A surface that mixes aromatic rings, charged groups and exposed strand backbone poses a chemical problem: a binder must cover the nonpolar parts without leaving polar groups stripped of water and unpaired. The surface here belongs to ClpS, the ATP-dependent Clp protease adapter protein from Mycobacteriales, and the binder is a nanobody. All structures and changes in binding described here come from computation, not experiment.

The target sequence is: MSSPSAPLATPDVELDVHTLSSENLPWLCIVWDDPVNLMSYVTYVFQTVLGFSKKRATELMMQVHTEGKAVVSSGEKDKVEGDVKKLHTAGLWATMQQAG

The starting nanobody is: EVQLVESGGGLVQPGGSLRLSCTTSTSSYIILEMGWYRQAPGKQRELVASITKFGRTRYADSMKGRFTISRDNARNTVFLEMNNLTTEDTAVYYCNADLRDESYIAYEYWGQGTQVTVSS

The two are predicted to dock like this:
Amino acid sequence: MSSPSAPLATPDVELDVHTLSSENLPWLCIVWDDPVNLMSYVTYVFQTVLGFSKKRATELMMQVHTEGKAVVSSGEKDKVEGDVKKLHTAGLWATMQQAG
Amino acid sequence: EVQLVESGGGLVQPGGSLRLSCTTSTSSYIILEMGWYRQAPGKQRELVASITKFGRTRYADSMKGRFTISRDNARNTVFLEMNNLTTEDTAVYYCNADLRDESYIAYEYWGQGTQVTVSS
């Protein structure tokens, strides 16, 4: 249910830009689908590591499951780098890339 | 740098089959996902099929059942088998890949495209 009711990039970025210029566009943390991790474990990690409500963590986990990946955080490079490292420590496949 | 090389396009009659391949020229990046998009003249580029590092596939609804994506990890190659082709499948087909470096930064790459033409 990701396509029409929950567009891929926009719902979680209410603070994503902080008045950035084009060369300082925010970084994105992306979690990729992984057959080893249970859906309930992924949801748990999104709640405990990234601070999401159970509802929002479940929505993001379902996006990972159905679409293969989801953006789970955004912001300055150092913040996103930290989120990627925490997700790796929890055993999830996470990467980062700059928006644009 | 990374390059994606497509092959297998060409002219085929309606009802025919074609097999596209795309090889990614990298030894240092990990391939997270590869896939095929297509663009017909005057239309937007659209997803055809994709496959993740772990083998999970996705297909656009209109291609379901006719097209099959698969991969050969040893050769960093993805294949698209296209069956029961129609003139509506005429387009340039582009390989796409999401790759990850040692710092977990992901990059998106596109091939140059290979023409598929379905006509009598």

Numbering runs sequentially along each chain, not by an antibody scheme. Each round makes one or two swaps in the template, the best nanobody so far.

The first round changes serine 103 to valine, at a CDR3 position with no steady target contact. The swap is predicted to be neutral and is not kept. Although the pose shifts, valine also finds no lasting partner.

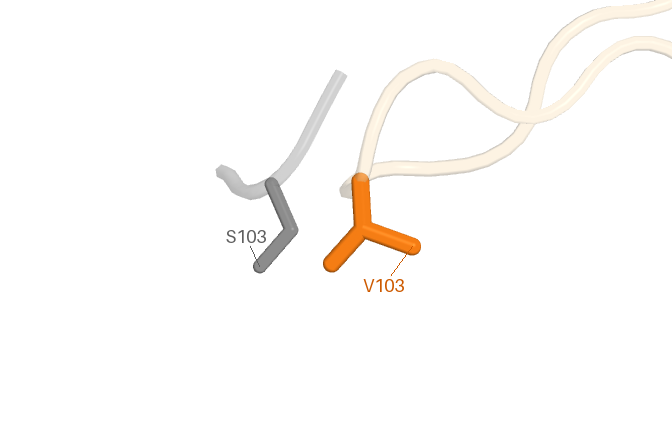
Serine 103 to valine, with the old side chain gray and the new one orange; target residues, blue in these close-ups, are too distant to appear. Only one of the repeated predictions is pictured each time, with dashes for its possible hydrogen bonds; only those that persist from model to model count as bonds in the text.

Round two changes arginine 56 to glutamine in CDR2. The arginine forms a salt bridge with ClpS Asp33 and a hydrogen bond to ClpS His65. Its replacement is predicted to be strongly deleterious. No reliable pose emerges, plausibly because a shorter, uncharged amide cannot supply the ion pair.

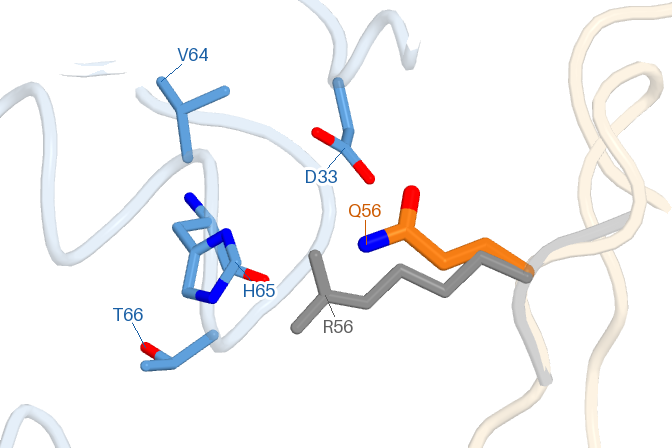
Arginine 56 to glutamine, overlaid on the earlier pose, beside ClpS Asp33, His65 and Thr66.

Round three takes tyrosine 104 to glycine. This CDR3 residue rests against the target's helical Val84 and His88, while its backbone hydrogen-bonds to that of ClpS Met96. The prediction is a strongly deleterious change. The complex cannot be placed with confidence, suggesting that this template depends on the ring for packing or for loop shape.

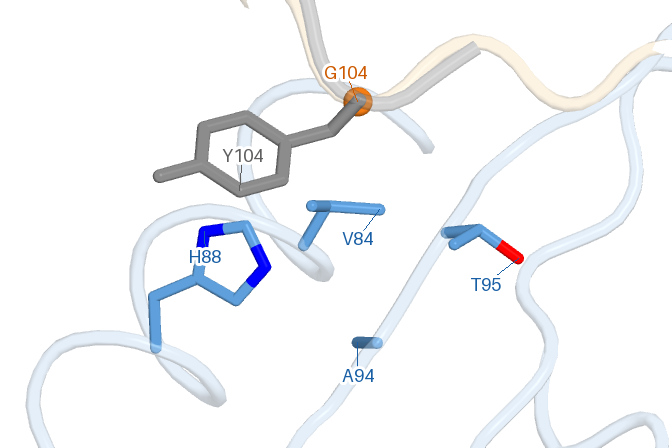
Tyrosine 104 to glycine, near ClpS Val84, His88 and Thr95.

Round four pairs lysine 53 to arginine with phenylalanine 54 to tryptophan. Both CDR2 residues lie against ClpS Trp93, and the phenylalanine also meets ClpS Asp34 and Pro35. Together the swaps are predicted to be beneficial, and both enter the template. Arg53 retains the lysine's contact, while Trp54 extends coverage to the target's Trp32 and Asp33. The broader ring may outweigh two hydrogen bonds lost elsewhere, though neither swap is tested alone.

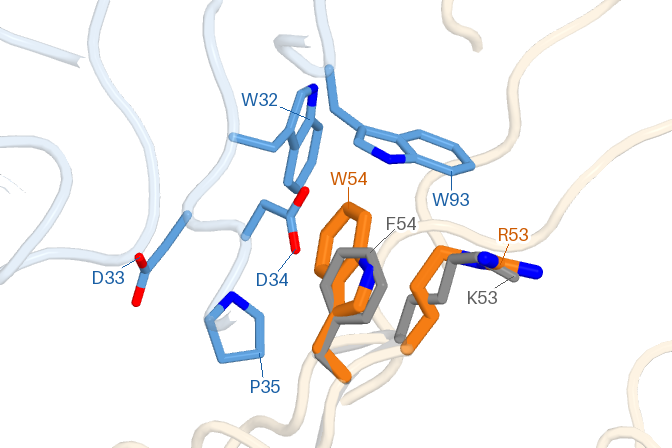
Lysine 53 to arginine and phenylalanine 54 to tryptophan, with ClpS Trp32, Asp33, Asp34, Pro35 and Trp93.

In round five, arginine 53 to phenylalanine accompanies isoleucine 105 to leucine. The arginine contacts ClpS Trp93, and the isoleucine ClpS Trp27 and Met96. This combination is predicted to be severely deleterious. With no dependable pose, the cost cannot be divided between the lost charge and the altered branching.

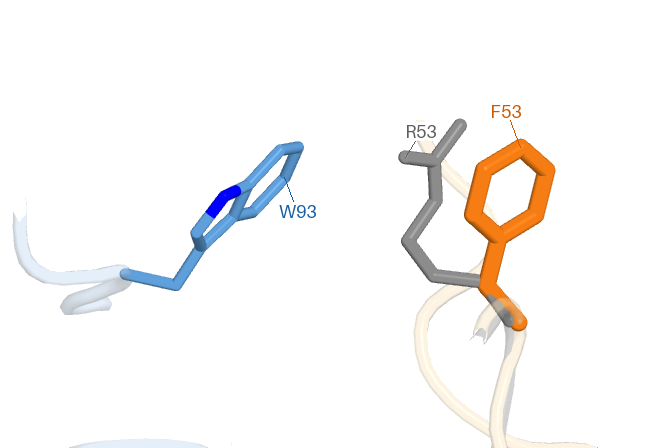
Arginine 53 to phenylalanine, superposed on the earlier pose, next to ClpS Trp93.

Round six changes arginine 58 to tyrosine, where the CDR2 arginine only grazes ClpS Glu67. A deleterious effect is predicted. Tyrosine hydrogen-bonds to the target's Asp33 and lies along its Thr66, Glu67 and Gly68, but the binder's Arg53, Trp54 and Tyr104 each lose a nonpolar partner. Local gains seem to come at the expense of packing elsewhere.

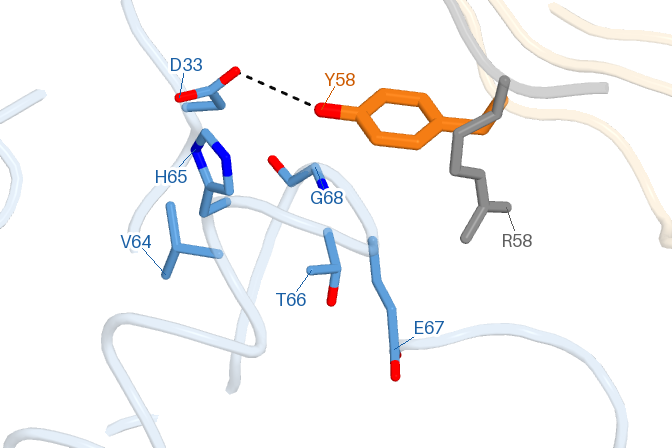
Arginine 58 to tyrosine, alongside ClpS Asp33, Thr66, Glu67 and Gly68.

Round seven combines arginine 100 to methionine with tyrosine 104 to glycine. The arginine touches ClpS Thr95; the tyrosine contacts ClpS Val84, His88 and the Met96 backbone. The pair is predicted to be beneficial and is carried forward. Met100 reaches both Trp93 and Thr95 on the target, and Gly104 preserves the backbone hydrogen bond. Methionine's nonpolar packing may make the ring dispensable, but the CDR2 swaps made since round three could also contribute.

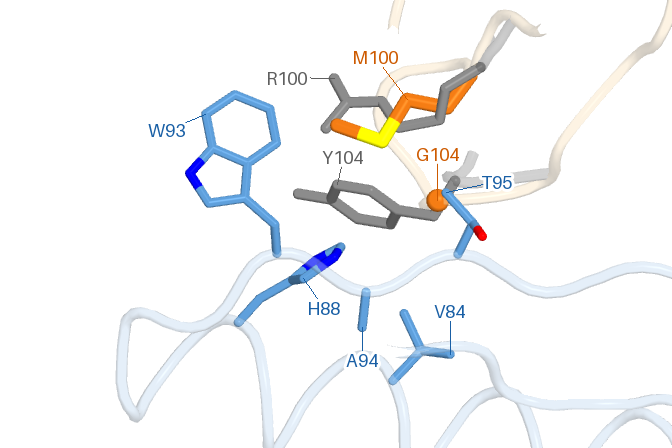
Arginine 100 to methionine and tyrosine 104 to glycine, with ClpS Val84, His88, Trp93 and Thr95.

Round eight returns to serine 103 to valine, with the serine now brushing ClpS Val84 and His88. Here the swap is predicted to be beneficial, and it joins the template. Valine touches the same residues just as lightly, so contacts do not explain the gain. Its β-branching may steady a loop that now contains glycine.

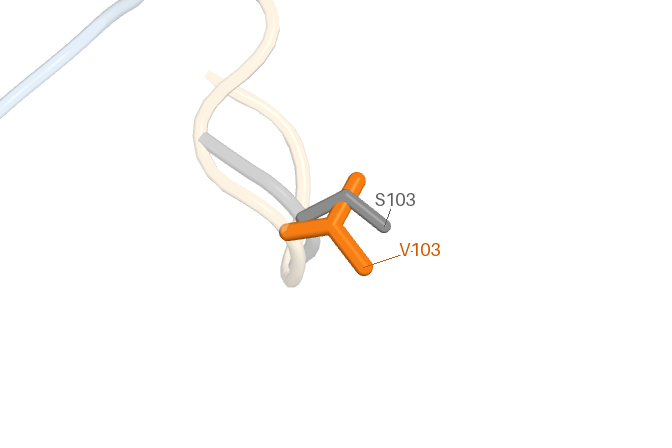
Serine 103 to valine, with no target residue near enough to draw.

Round nine changes arginine 56 to glutamate. The arginine pairs with ClpS Asp33, hydrogen-bonds to the backbone of ClpS His65 and rests on ClpS Gly68. The charge reversal is predicted to be deleterious. It sets a carboxylate close to the target's Asp33, probably replacing attraction with repulsion.

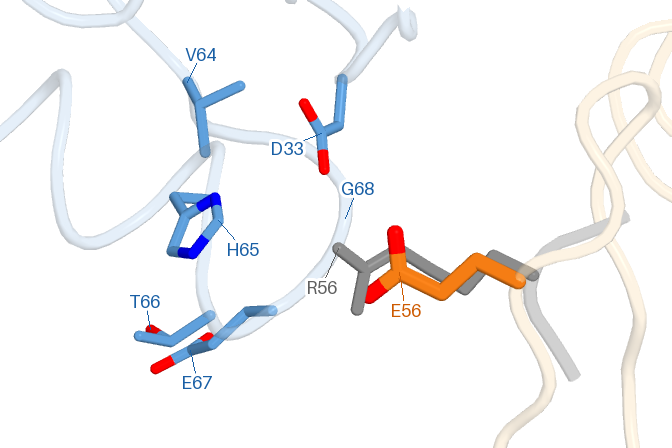
Arginine 56 to glutamate, near ClpS Asp33, His65 and Gly68.

Round ten takes glutamate 33 to serine in CDR1, where the glutamate lies against ClpS Trp32 and forms a salt bridge with ClpS Lys69. The predicted effect is strongly deleterious. Serine hardly reaches the tryptophan, the bridge disappears and the pose shifts, suggesting that the glutamate's length and charge help position the nanobody.

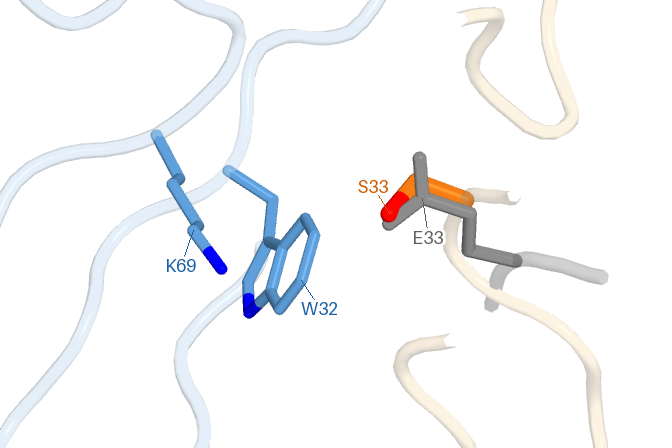
Glutamate 33 to serine, facing ClpS Trp32 and Lys69.

In round eleven the swap is aspartate 98 to glutamine, at a CDR3 residue now in marginal contact with ClpS Trp32 and Lys69. It is predicted to be beneficial and is retained. Glutamine merely skims the tryptophan, while the binder's Ala106 regains contact with ClpS Thr95. Since the binder's Glu33 already pairs with the lysine, a second carboxylate may cost more to desolvate than it returns.

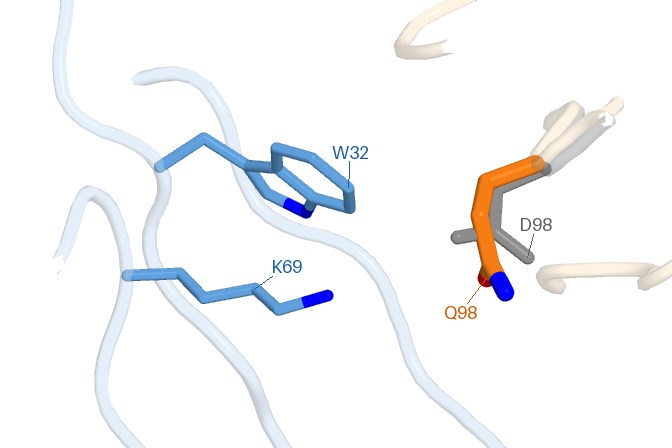
Aspartate 98 to glutamine, near ClpS Trp32 and Lys69.

Round twelve makes two swaps, leucine 32 to serine and arginine 56 to serine. The CDR1 leucine contacts ClpS Trp32 and Trp93; the arginine holds the target's Asp33 and the backbone of its His65 and Thr66. Jointly they are predicted to be highly deleterious, and no credible pose remains. Losing the arginine could suffice, given earlier rounds, so the leucine's share is unknown.

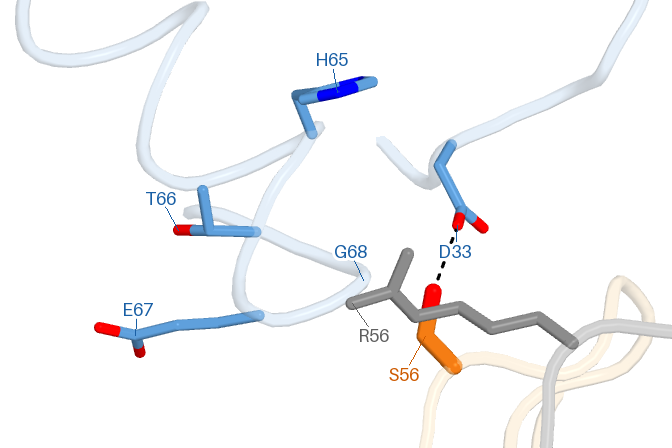
Arginine 56 to serine, with ClpS Asp33, His65, Thr66 and Gly68.

Round thirteen couples arginine 53 to methionine, beside ClpS Trp93, with glutamine 98 to aspartate, at the fringe of ClpS Trp32. The result is predicted to be strongly deleterious. Yet methionine keeps its contact, and aspartate packs against ClpS Trp32 and bridges to ClpS Lys69, so the contacts offer little explanation. Undoing round eleven presumably accounts for part of the loss, and removing a cation from beside ClpS Trp93 may add to it.

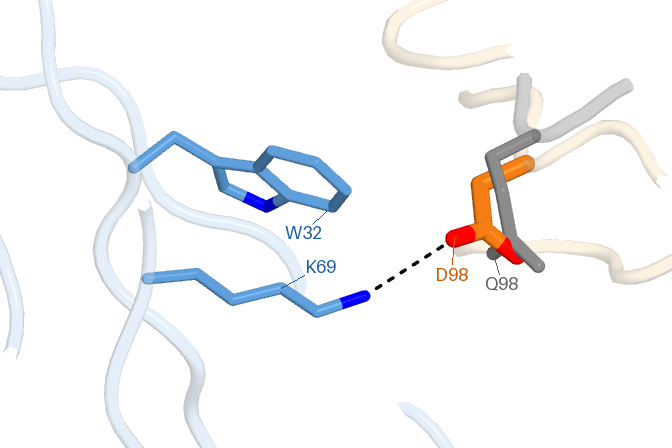
Glutamine 98 to aspartate, next to ClpS Trp32 and Lys69.

Round fourteen changes tryptophan 54 to isoleucine. The indole spans the target's Trp32, Asp33, Asp34, Pro35 and Trp93. For this swap the prediction is severely deleterious. Isoleucine stays on the Asp33 to Pro35 loop but misses both target tryptophans, apparently lacking the breadth to reach them.

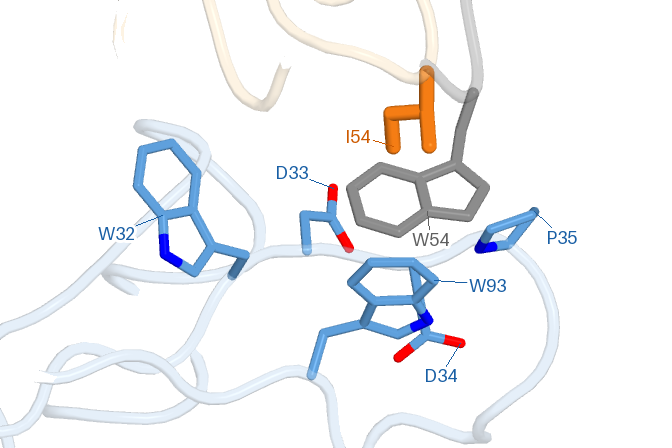
Tryptophan 54 to isoleucine, among ClpS Trp32, Asp33, Asp34, Pro35 and Trp93.

Round fifteen takes glycine 104 to isoleucine, where glycine contributes only its backbone bond to ClpS Met96. The change is predicted to be strongly deleterious. Isoleucine keeps that bond and adds packing with the target's Val84, His88 and Met96, but the binder's Arg53 and Ile105 lose their contacts. Because tyrosine is accommodated here in earlier templates, the likely fault is a branched side chain ill suited to the present loop, rather than bulk as such.

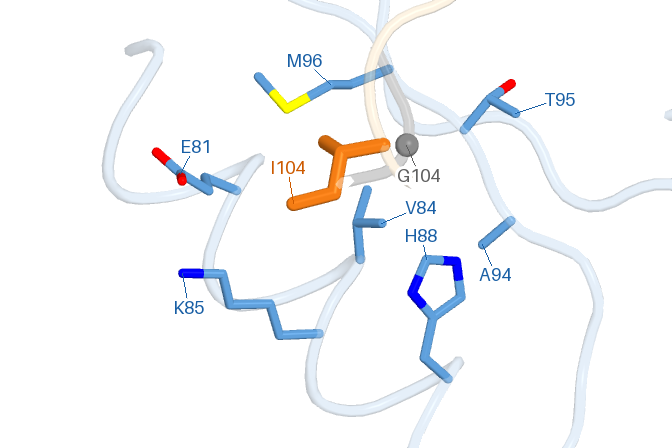
Glycine 104 to isoleucine, near ClpS Val84, His88 and Met96.

Round sixteen shortens isoleucine 105 to valine, at a position resting on ClpS Met96. The swap is predicted to be neutral, leaving the template unchanged. Valine makes the same contact, so the extra carbon appears to matter little.

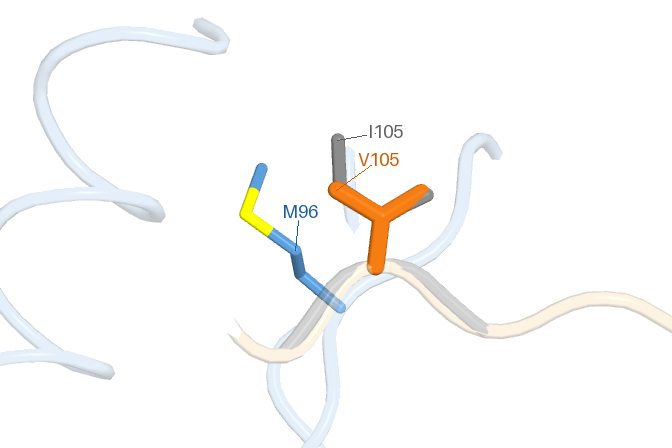
Isoleucine 105 to valine, against ClpS Met96.

Round seventeen joins tryptophan 54 to tyrosine with valine 103 to histidine. The tryptophan covers ClpS Trp32 through Pro35 and Trp93, whereas the valine grazes ClpS Val84 and His88. A strongly deleterious outcome is predicted. Tyrosine retains only the target's Asp34 and Pro35, and histidine has no steady partner. The reduced coverage echoes round fourteen, although histidine may share the cost.

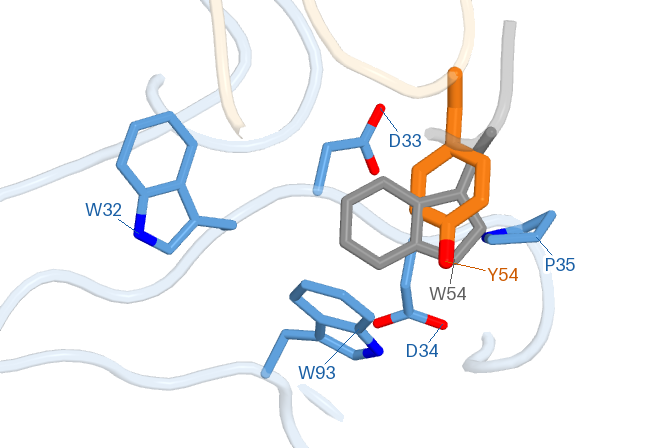
Tryptophan 54 to tyrosine, with ClpS Trp32, Asp33, Asp34, Pro35 and Trp93.

The best design overall is the template from round eleven, carrying Arg53, Trp54, Gln98, Met100, Val103 and Gly104. Its interface is modelled with confidence, and it is predicted to bind far better than the starting nanobody.

Its sequence is: EVQLVESGGGLVQPGGSLRLSCTTSTSSYIILEMGWYRQAPGKQRELVASITRWGRTRYADSMKGRFTISRDNARNTVFLEMNNLTTEDTAVYYCNAQLMDEVGIAYEYWGQGTQVTVSS

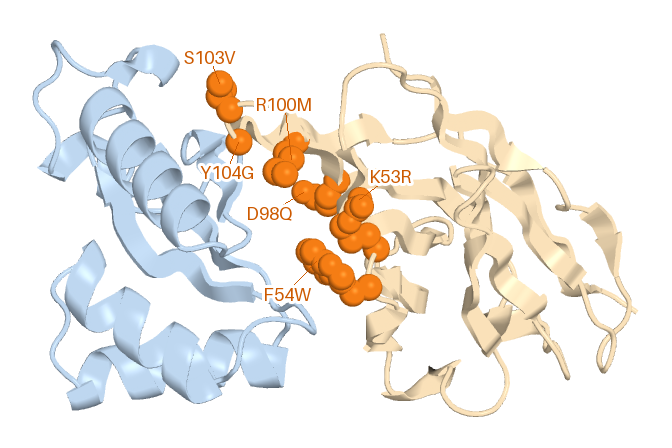
The final complex, with ClpS pale blue, the nanobody pale orange and side chains that differ from the start as orange spheres.

The predictions favor a binder that covers the target's Trp32 and Trp93 with a broad indole at position 54, accompanied by Leu32, Arg53 and Met100, whose individual contributions are not isolated. They favor two complementary charges: binder Arg56 against ClpS Asp33, and binder Glu33 against ClpS Lys69, with a neutral amide nearby at binder position 98. In CDR3, binder residues 104 and 106 pair with the backbone of ClpS Met96, and the preferred loop has valine at 103, glycine at 104 and either isoleucine or valine at 105.

The changes to avoid, on these predictions, are smaller side chains at binder position 54, loss of the charge at 33 or 56, and tyrosine at 58 or isoleucine at 104, whose new contacts come at the cost of existing ones. Preferences at 103 and 104 depend on the rest of the nanobody, so they should be reassessed whenever the template changes.